# Editing an antibody Fv against a gamma-glutamylcyclotransferase family protein

An aspartate in a surface loop stood out at this site, offering a charged hydrogen-bond acceptor among small nonpolar side chains. It belonged to the target, a gamma-glutamylcyclotransferase family protein from Betaproteobacteria. All structures and changes in binding described here came from computation, not measurement.

Target sequence: MQHALFIYGTLMPGLRLEAEMHGARFVGAAQVPGRLVDVGRYPGLLHGEGQVTGEVYEVDDAHLARLDAVEDMVPGHRAASQYWREEVTVVGGPLHGQRVQTYVYNCPTEDCTPIGHGDYRRYIREVGRES

Starting Fv: VH: EVQLVQSGAEVKKPGASVKVSCKASGYTFTELYMHWVRQAPGQGLEWIGYILPGVDVATYRRKFQGRVTMTADTSTSTVYMELSSLRSEDTAVYYCARQWIDDEGIYIDYWGQGTLVTVSS VL: DVQVTQSPSSLSASVGDRVTITCRSSQSLLQSDVPPVFSWYLHKPGKAPQLLIYENSIRASGVPDRFSGSGSGTDFTLTISSLQPEDFATYYCQQIAPGGWTFGQGTKVEIK

Here is the predicted structure of the unmutated complex.
Amino acid sequence: MQHALFIYGTLMPGLRLEAEMHGARFVGAAQVPGRLVDVGRYPGLLHGEGQVTGEVYEVDDAHLARLDAVEDMVPGHRAASQYWREEVTVVGGPLHGQRVQTYVYNCPTEDCTPIGHGDYRRYIREVGRES
Amino acid sequence: EVQLVQSGAEVKKPGASVKVSCKASGYTFTELYMHWVRQAPGQGLEWIGYILPGVDVATYRRKFQGRVTMTADTSTSTVYMELSSLRSEDTAVYYCARQWIDDEGIYIDYWGQGTLVTVSS
Amino acid sequence: DVQVTQSPSSLSASVGDRVTITCRSSQSLLQSDVPPVFSWYLHKPGKAPQLLIYENSIRASGVPDRFSGSGSGTDFTLTISSLQPEDFATYYCQQIAPGGWTFGQGTKVEIK
Repeated sequence: MQHALFIYGTLMPGLRLEAEMHGARFVGAAQVPGRLVDVGRYPGLLHGEGQVTGEVYEVDDAHLARLDAVEDMVPGHRAASQYWREEVTVVGGPLHGQRVQTYVYNCPTEDCTPIGHGDYRRYIREVGRES
Repeated sequence: EVQLVQSGAEVKKPGASVKVSCKASGYTFTELYMHWVRQAPGQGLEWIGYILPGVDVATYRRKFQGRVTMTADTSTSTVYMELSSLRSEDTAVYYCARQWIDDEGIYIDYWGQGTLVTVSS
Repeated sequence: DVQVTQSPSSLSASVGDRVTITCRSSQSLLQSDVPPVFSWYLHKPGKAPQLLIYENSIRASGVPDRFSGSGSGTDFTLTISSLQPEDFATYYCQQIAPGGWTFGQGTKVEIK
């Protein structure tokens, strides 16, 4: 079974956790509604106004389960999960209207730096962060 | 029956490392998180972190980050916890404990017998 | 950094008494719309901890109905409705949260 997954942070090619996406099929670049914050060494997507830039991949059930563990997501148990996997709709571009899953940050963000333009690749270049 | 059998007691000097094992049986080892919890003498229970053996990915409590490593060997159904740069305050009984999920919720249901680690000069 | 406050630290009671133990959740762990989730354990010397309550109020299999859990907001309680001689133990709450399945400090219950 294949799942469409939107990624926006360190799982993307060229970034720290890119190896975790090995074997996934790239579908295309995309944006989803929401806002982005820097939670330390990786970003968090939050519900809200704005758009977040990322990429859509297809992954099978076993791969999705591994990514859930990487993201500290415990299926069915939001209170135990650092990220919560949920379905969102792609906005704009060739994938407009496609339903995809993504990891929504589930911890407090009071002390996190906003990423106002919603693009983590751009952000890490701006701040000079490795990977 | 679910069983978690831990390695034997250890005596270590400050600055050394210890590696405690936890062998699981009676369930599908790769599908459930394994937690590590310790109890120092006269103290309460302290959560250290957990690992999902199927993907060999671990999460640690912040105070242990950088000193603890959890790994799993799926061929022997064994989880390991290694604690480095030992100090006297690391003297404790260390437990492995299995996470379970039913249709009502999530909890820790089975515990190993505990492993005493003594750090003394 | 997570603190889960449990009270009292100890108590003495007679067989048949109602006993209540309280934990206060750490509000720094989760988004404000995620309710806290607690488990409760019994721990006797020389034995592994035993689960009593999970998901705030659900009794684990085989746990007598004199044990109950409740709570809302930041305060969560374990109640023993009629204390029995076998209930002499130390009790712990545990808050389930990302990065820290944090235990309370414990409550030692002594039977008079």

Binder residues are labelled HC (heavy chain) or LC (light chain) and numbered sequentially along each chain, not by an antibody scheme. At the start, CDR-H2 met the target from Arg66 to that aspartate, Asp72, and CDR-H3 rested on target His77. The LC loops covered target Arg78 to Gln82, along with Asn106 and Cys107. Each variant was made from, and compared with, the best design so far, called the working design.

## Leucine in place of HC Ile101

With leucine in place of HC Ile101, predicted affinity stayed about the same. In CDR-H3, the isoleucine had lain against target His77, whereas leucine met Val74. Neighbouring contacts shifted too, suggesting a roughly even trade. The edit was not kept.

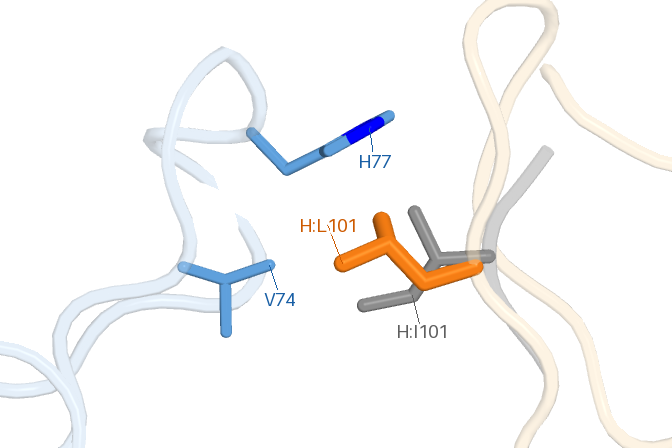
Leucine (orange) in place of HC Ile101 (gray), with target Val74 and His77 in blue and the old binder overlaid on the new pose. Each close-up shows one of several predicted models, with close polar atoms joined by dashes; the discussion ignores those that don't recur across predictions.

## Serine in place of LC Gly100

Serine in place of LC Gly100 came out about level in the prediction. Neither residue made steady contact with the target from this CDR-L3 position, so the added hydroxyl apparently had no partner there. The starting Fv remained the working design.

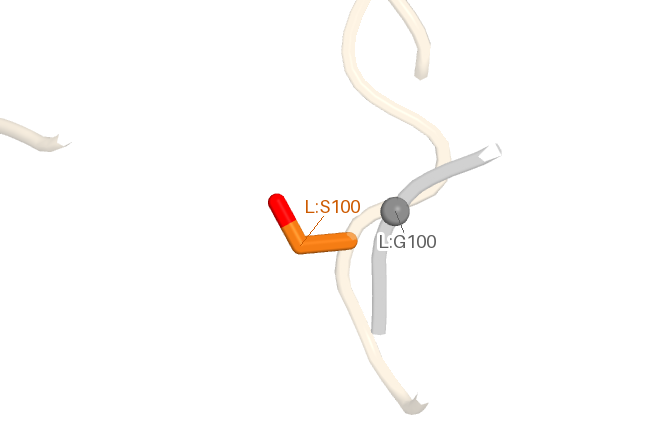
Serine in place of LC Gly100, with no target residue near enough to show.

## Tryptophan in place of LC Leu29

Tryptophan in place of LC Leu29 left predicted affinity essentially unchanged. The leucine, in CDR-L1, had grazed target Cys107 and Pro108, and the much larger ring only brushed these and Asn106. The extra bulk brought no firm packing and was not retained.

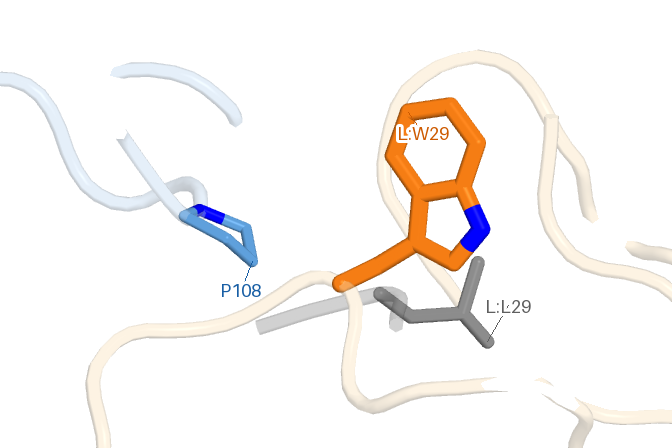
Tryptophan in place of LC Leu29, near target Pro108.

## Asparagine in place of HC Tyr50

With asparagine in place of HC Tyr50, predicted affinity fell. The CDR-H2 tyrosine had hydrogen-bonded to target Asp72. Asparagine can also donate a hydrogen bond but may have been too short to reach, though the variant could not be placed reliably enough to tell. Tyrosine stayed.

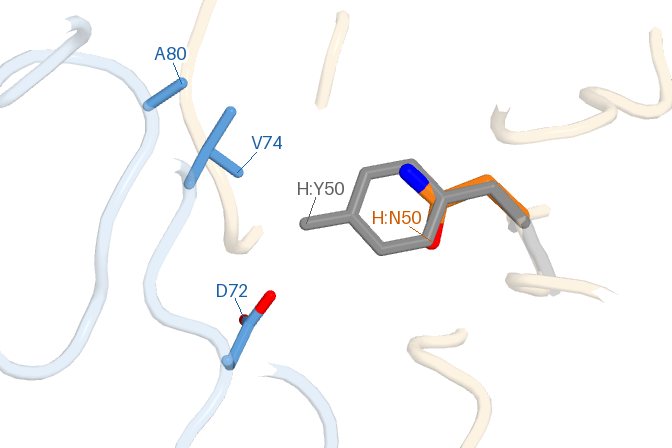
Asparagine in place of HC Tyr50, overlaid on the earlier pose with target Asp72, Val74 and Ala80.

## Asparagine in place of HC Gly105, proline in place of LC Leu29

Asparagine in place of HC Gly105, with proline in place of LC Leu29, came out far ahead in the prediction. Before and after, the HC position only skimmed target His77, and the LC position Cys107 and Pro108. The gains lay elsewhere: HC Thr59 settled against target Asp72, and HC Asp102 formed a backbone hydrogen bond to target His77.

Removing glycine and adding proline both restrict a backbone, so the loops may have been steadied, but neither edit could be credited alone. Both entered the working design.

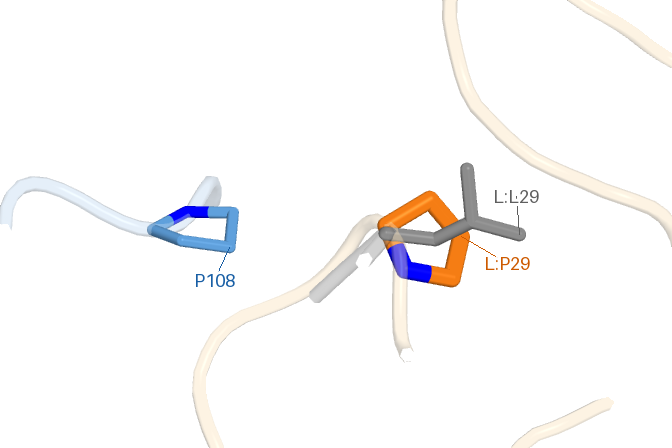
Proline in place of LC Leu29, near target Pro108.

## Tyrosine in place of HC Thr59, histidine in place of LC Pro98

Predicted affinity fell sharply with tyrosine in place of HC Thr59 and histidine in place of LC Pro98. The threonine in CDR-H2 had touched target Asp72, and the proline in CDR-L3 had fitted against target Ala80, Ser81 and Gln82. Either larger ring might have crowded the interface, but no dependable model of the complex emerged. Both edits were dropped.

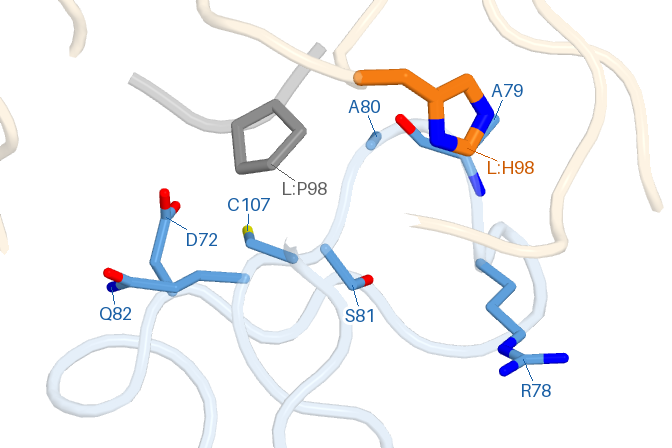
Histidine in place of LC Pro98, overlaid on the earlier pose with target Asp72, Arg78 to Gln82 and Cys107.

## Serine in place of HC Glu104, tryptophan in place of LC Pro98

The variant with serine in place of HC Glu104 and tryptophan in place of LC Pro98 came out far behind in the prediction. Serine, like glutamate, hardly reached target His77. Tryptophan kept proline's partners and added packing on target Asp72 and Cys107, a hydrogen bond to Asp72 and a backbone bond with Ala79.

However, HC Tyr50 lost its bond to target Asp72 as HC Thr59 gained one, and HC Val55 let go of target Arg66. The bulky ring may have displaced better interactions than it supplied, although its effect was not isolated. Neither edit was kept.

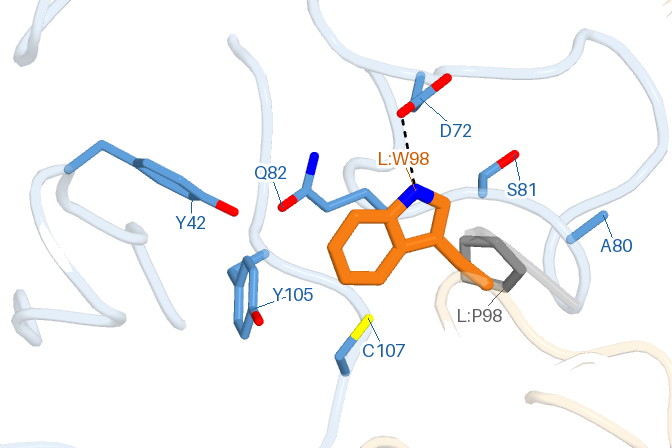
Tryptophan in place of LC Pro98, among target residues including Asp72, Ala80, Ser81, Gln82 and Cys107.

## Leucine in place of HC Gln99

Predicted affinity rose with leucine in place of HC Gln99. Neither side chain held a steady target contact from the base of CDR-H3, so the effect was probably indirect. HC Thr59 gained a hydrogen bond to target Asp72, and LC Gln31 reached target Leu46. Meanwhile, LC Asp33 lost its salt bridge with target Arg78, and LC Val37 left target Ala79. The leucine was carried forward.

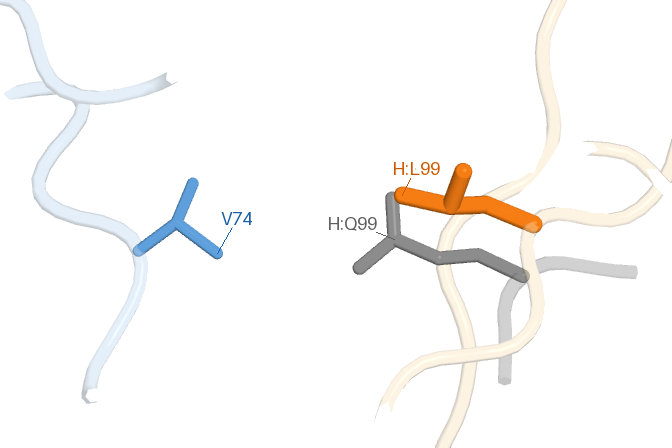
Leucine in place of HC Gln99, with target Val74.

## Asparagine in place of LC Gln31

Asparagine in place of LC Gln31 came out behind in the prediction. This CDR-L1 glutamine had packed against target Leu46 and Asn106 and hydrogen-bonded to Thr109 and the backbones of Asn106 and Cys107. Asparagine, one methylene shorter, engaged target Glu110 instead, apparently a poor exchange. Glutamine was retained.

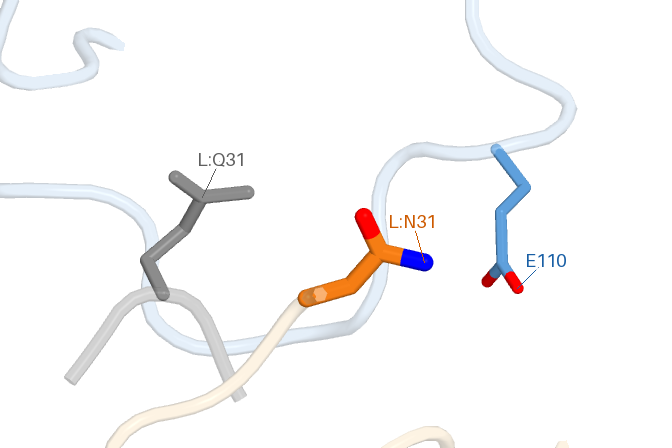
Asparagine in place of LC Gln31 beside target Glu110, with the old binder overlaid on the new pose.

## Isoleucine in place of HC Asn105, serine in place of LC Gly100

With isoleucine in place of HC Asn105 and serine in place of LC Gly100, predicted affinity rose. The contacts did not explain why: the HC position still only grazed target His77, and the LC position still lacked a steady partner. Serine alone had been neutral, which pointed toward isoleucine, but that comparison used an earlier design. Both joined the working design.

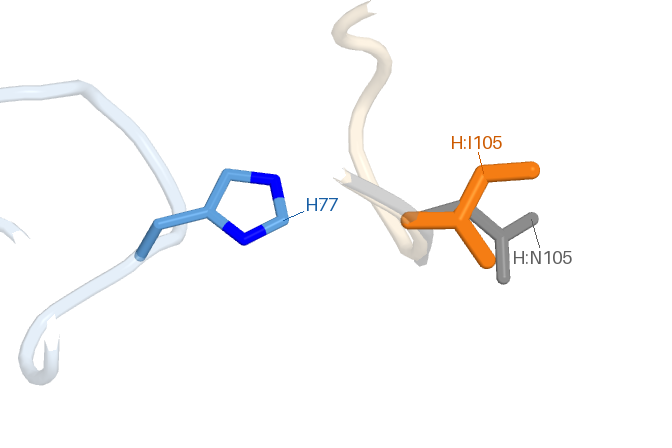
Isoleucine in place of HC Asn105, near target His77.

## Serine in place of HC Asp102, alanine in place of LC Pro29

Serine in place of HC Asp102, paired with alanine in place of LC Pro29, lowered predicted affinity. Serine preserved the backbone hydrogen bond to target His77, and alanine, like proline, made only glancing contact around target Pro108.

Elsewhere in CDR-L1, LC Ser28 lost a hydrogen bond to target Glu110, and LC Gln31 and Ser32 lost packing on target Leu46 and Arg78, respectively, although LC Asp33 and Val37 regained their old contacts. A loop loosened by losing proline was one possible cause, but the HC edit could also have contributed. Neither was adopted.

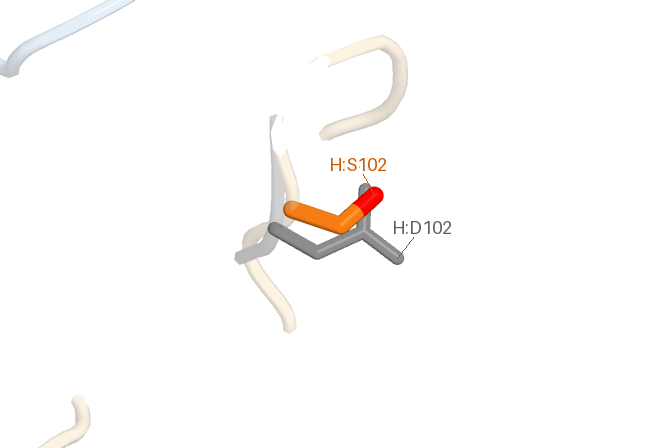
Serine in place of HC Asp102, with no target residue close enough to draw.

## Asparagine in place of LC Gln31, revisited

Tried in the updated working design, asparagine in place of LC Gln31 again came out behind in the prediction. This time it kept the backbone pairing with target Asn106 and bonded to the backbone of Tyr105, but lost Leu46 and the bond to Cys107. Both attempts suggested that glutamine's reach mattered, and it stayed.

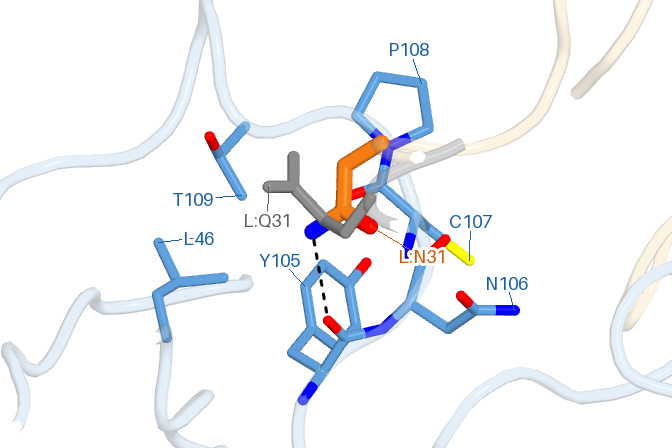
Asparagine in place of LC Gln31, with target Leu46 and Tyr105 to Thr109.

## Leucine in place of LC Pro36

Predicted affinity held roughly steady with leucine in place of LC Pro36. Neither residue had a lasting target contact. Nearby, LC Gln27 and Leu30 gained packing along target Asn106 to Pro108, perhaps offsetting contacts lost by LC Ser28 and HC Thr59. The working design kept proline.

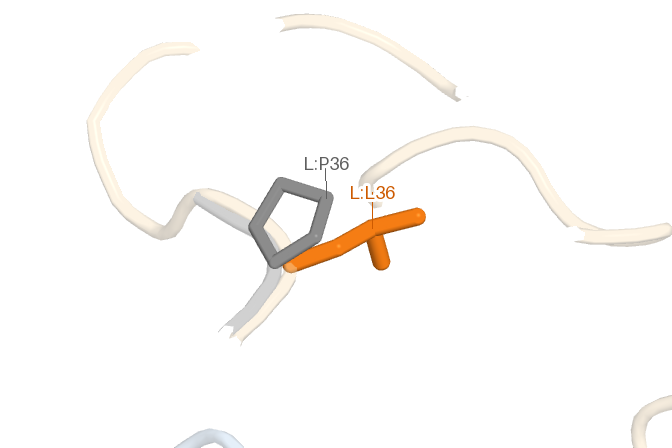
Leucine in place of LC Pro36, with no target residue within drawing range.

## Leucine in place of HC Tyr50, aspartate in place of HC Thr59

Leucine in place of HC Tyr50 and aspartate in place of HC Thr59 together came out far behind in the prediction. Both original hydroxyls had hydrogen-bonded to target Asp72. The variant's pose was uncertain, but chemistry suggested a reason: leucine's side chain cannot donate a hydrogen bond, and aspartate would bring like charges together. The pair was discarded.

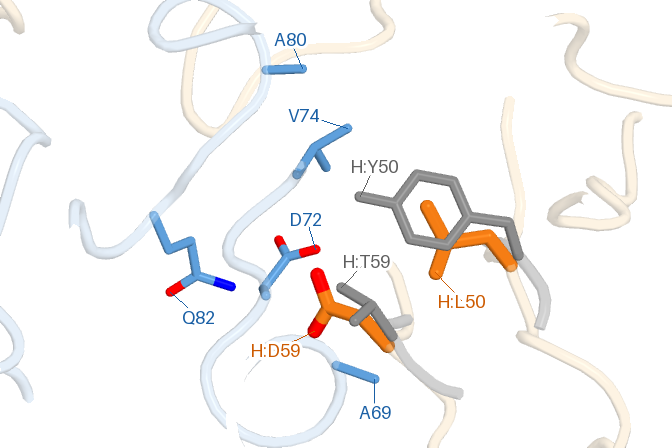
Leucine in place of HC Tyr50 and aspartate in place of HC Thr59, overlaid on the earlier pose with target Ala69, Asp72, Val74, Ala80 and Gln82.

## Methionine in place of HC Thr59, asparagine in place of HC Ile106

With methionine in place of HC Thr59 and asparagine in place of HC Ile106, predicted affinity fell steeply. Methionine still touched target Asp72 but lacked threonine's hydrogen bond. Asparagine gave up isoleucine's packing against target His77, and HC Asp102 lost its bond to that histidine. Either disruption could have contributed, and neither edit was kept.

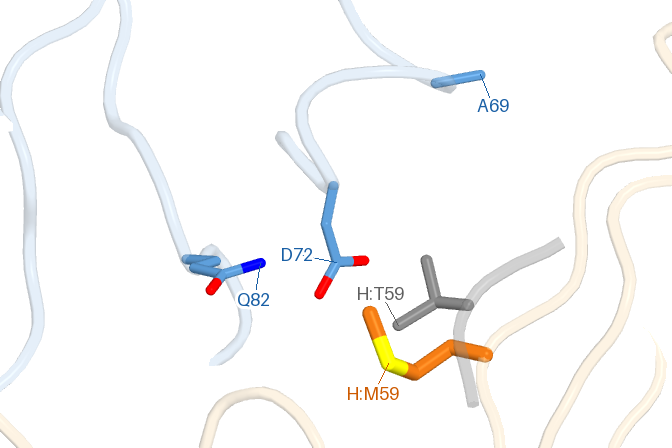
Methionine in place of HC Thr59, with target Ala69, Asp72 and Gln82.

## The resulting design and what the target wanted

The best design came out far ahead of the start in the prediction. It carried leucine in place of HC Gln99, isoleucine in place of HC Gly105, proline in place of LC Leu29 and serine in place of LC Gly100.

Final Fv: VH: EVQLVQSGAEVKKPGASVKVSCKASGYTFTELYMHWVRQAPGQGLEWIGYILPGVDVATYRRKFQGRVTMTADTSTSTVYMELSSLRSEDTAVYYCARLWIDDEIIYIDYWGQGTLVTVSS VL: DVQVTQSPSSLSASVGDRVTITCRSSQSPLQSDVPPVFSWYLHKPGKAPQLLIYENSIRASGVPDRFSGSGSGTDFTLTISSLQPEDFATYYCQQIAPGSWTFGQGTKVEIK

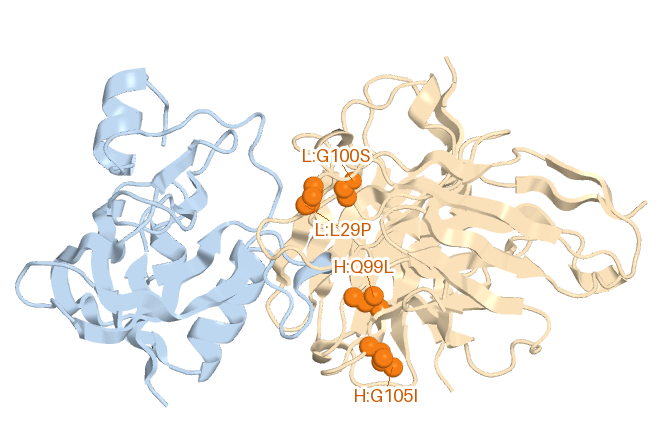
The whole final complex, with the target pale blue, the binder pale orange and side chains that differ from the start as orange spheres.

The predictions favored hydroxyl donors at HC Tyr50 and Thr59 for target Asp72, and a long amide at LC Gln31 for target Leu46, Asn106 and Cys107. On the weaker evidence of paired edits, they favored compact LC Pro98 against target Ala80 to Gln82 and nonpolar HC Ile106 against target His77. Aliphatic side chains at HC 55, 57 and 101 and LC 30, 34 and 96 supplied further packing.

The predicted gains came from positions with little or no direct contact, possibly through loop shape. The predictions thus favored tuning those supporting positions while avoiding a shorter side chain at LC 31, bulky rings at LC 98, and lost donors or added negative charge beside target Asp72.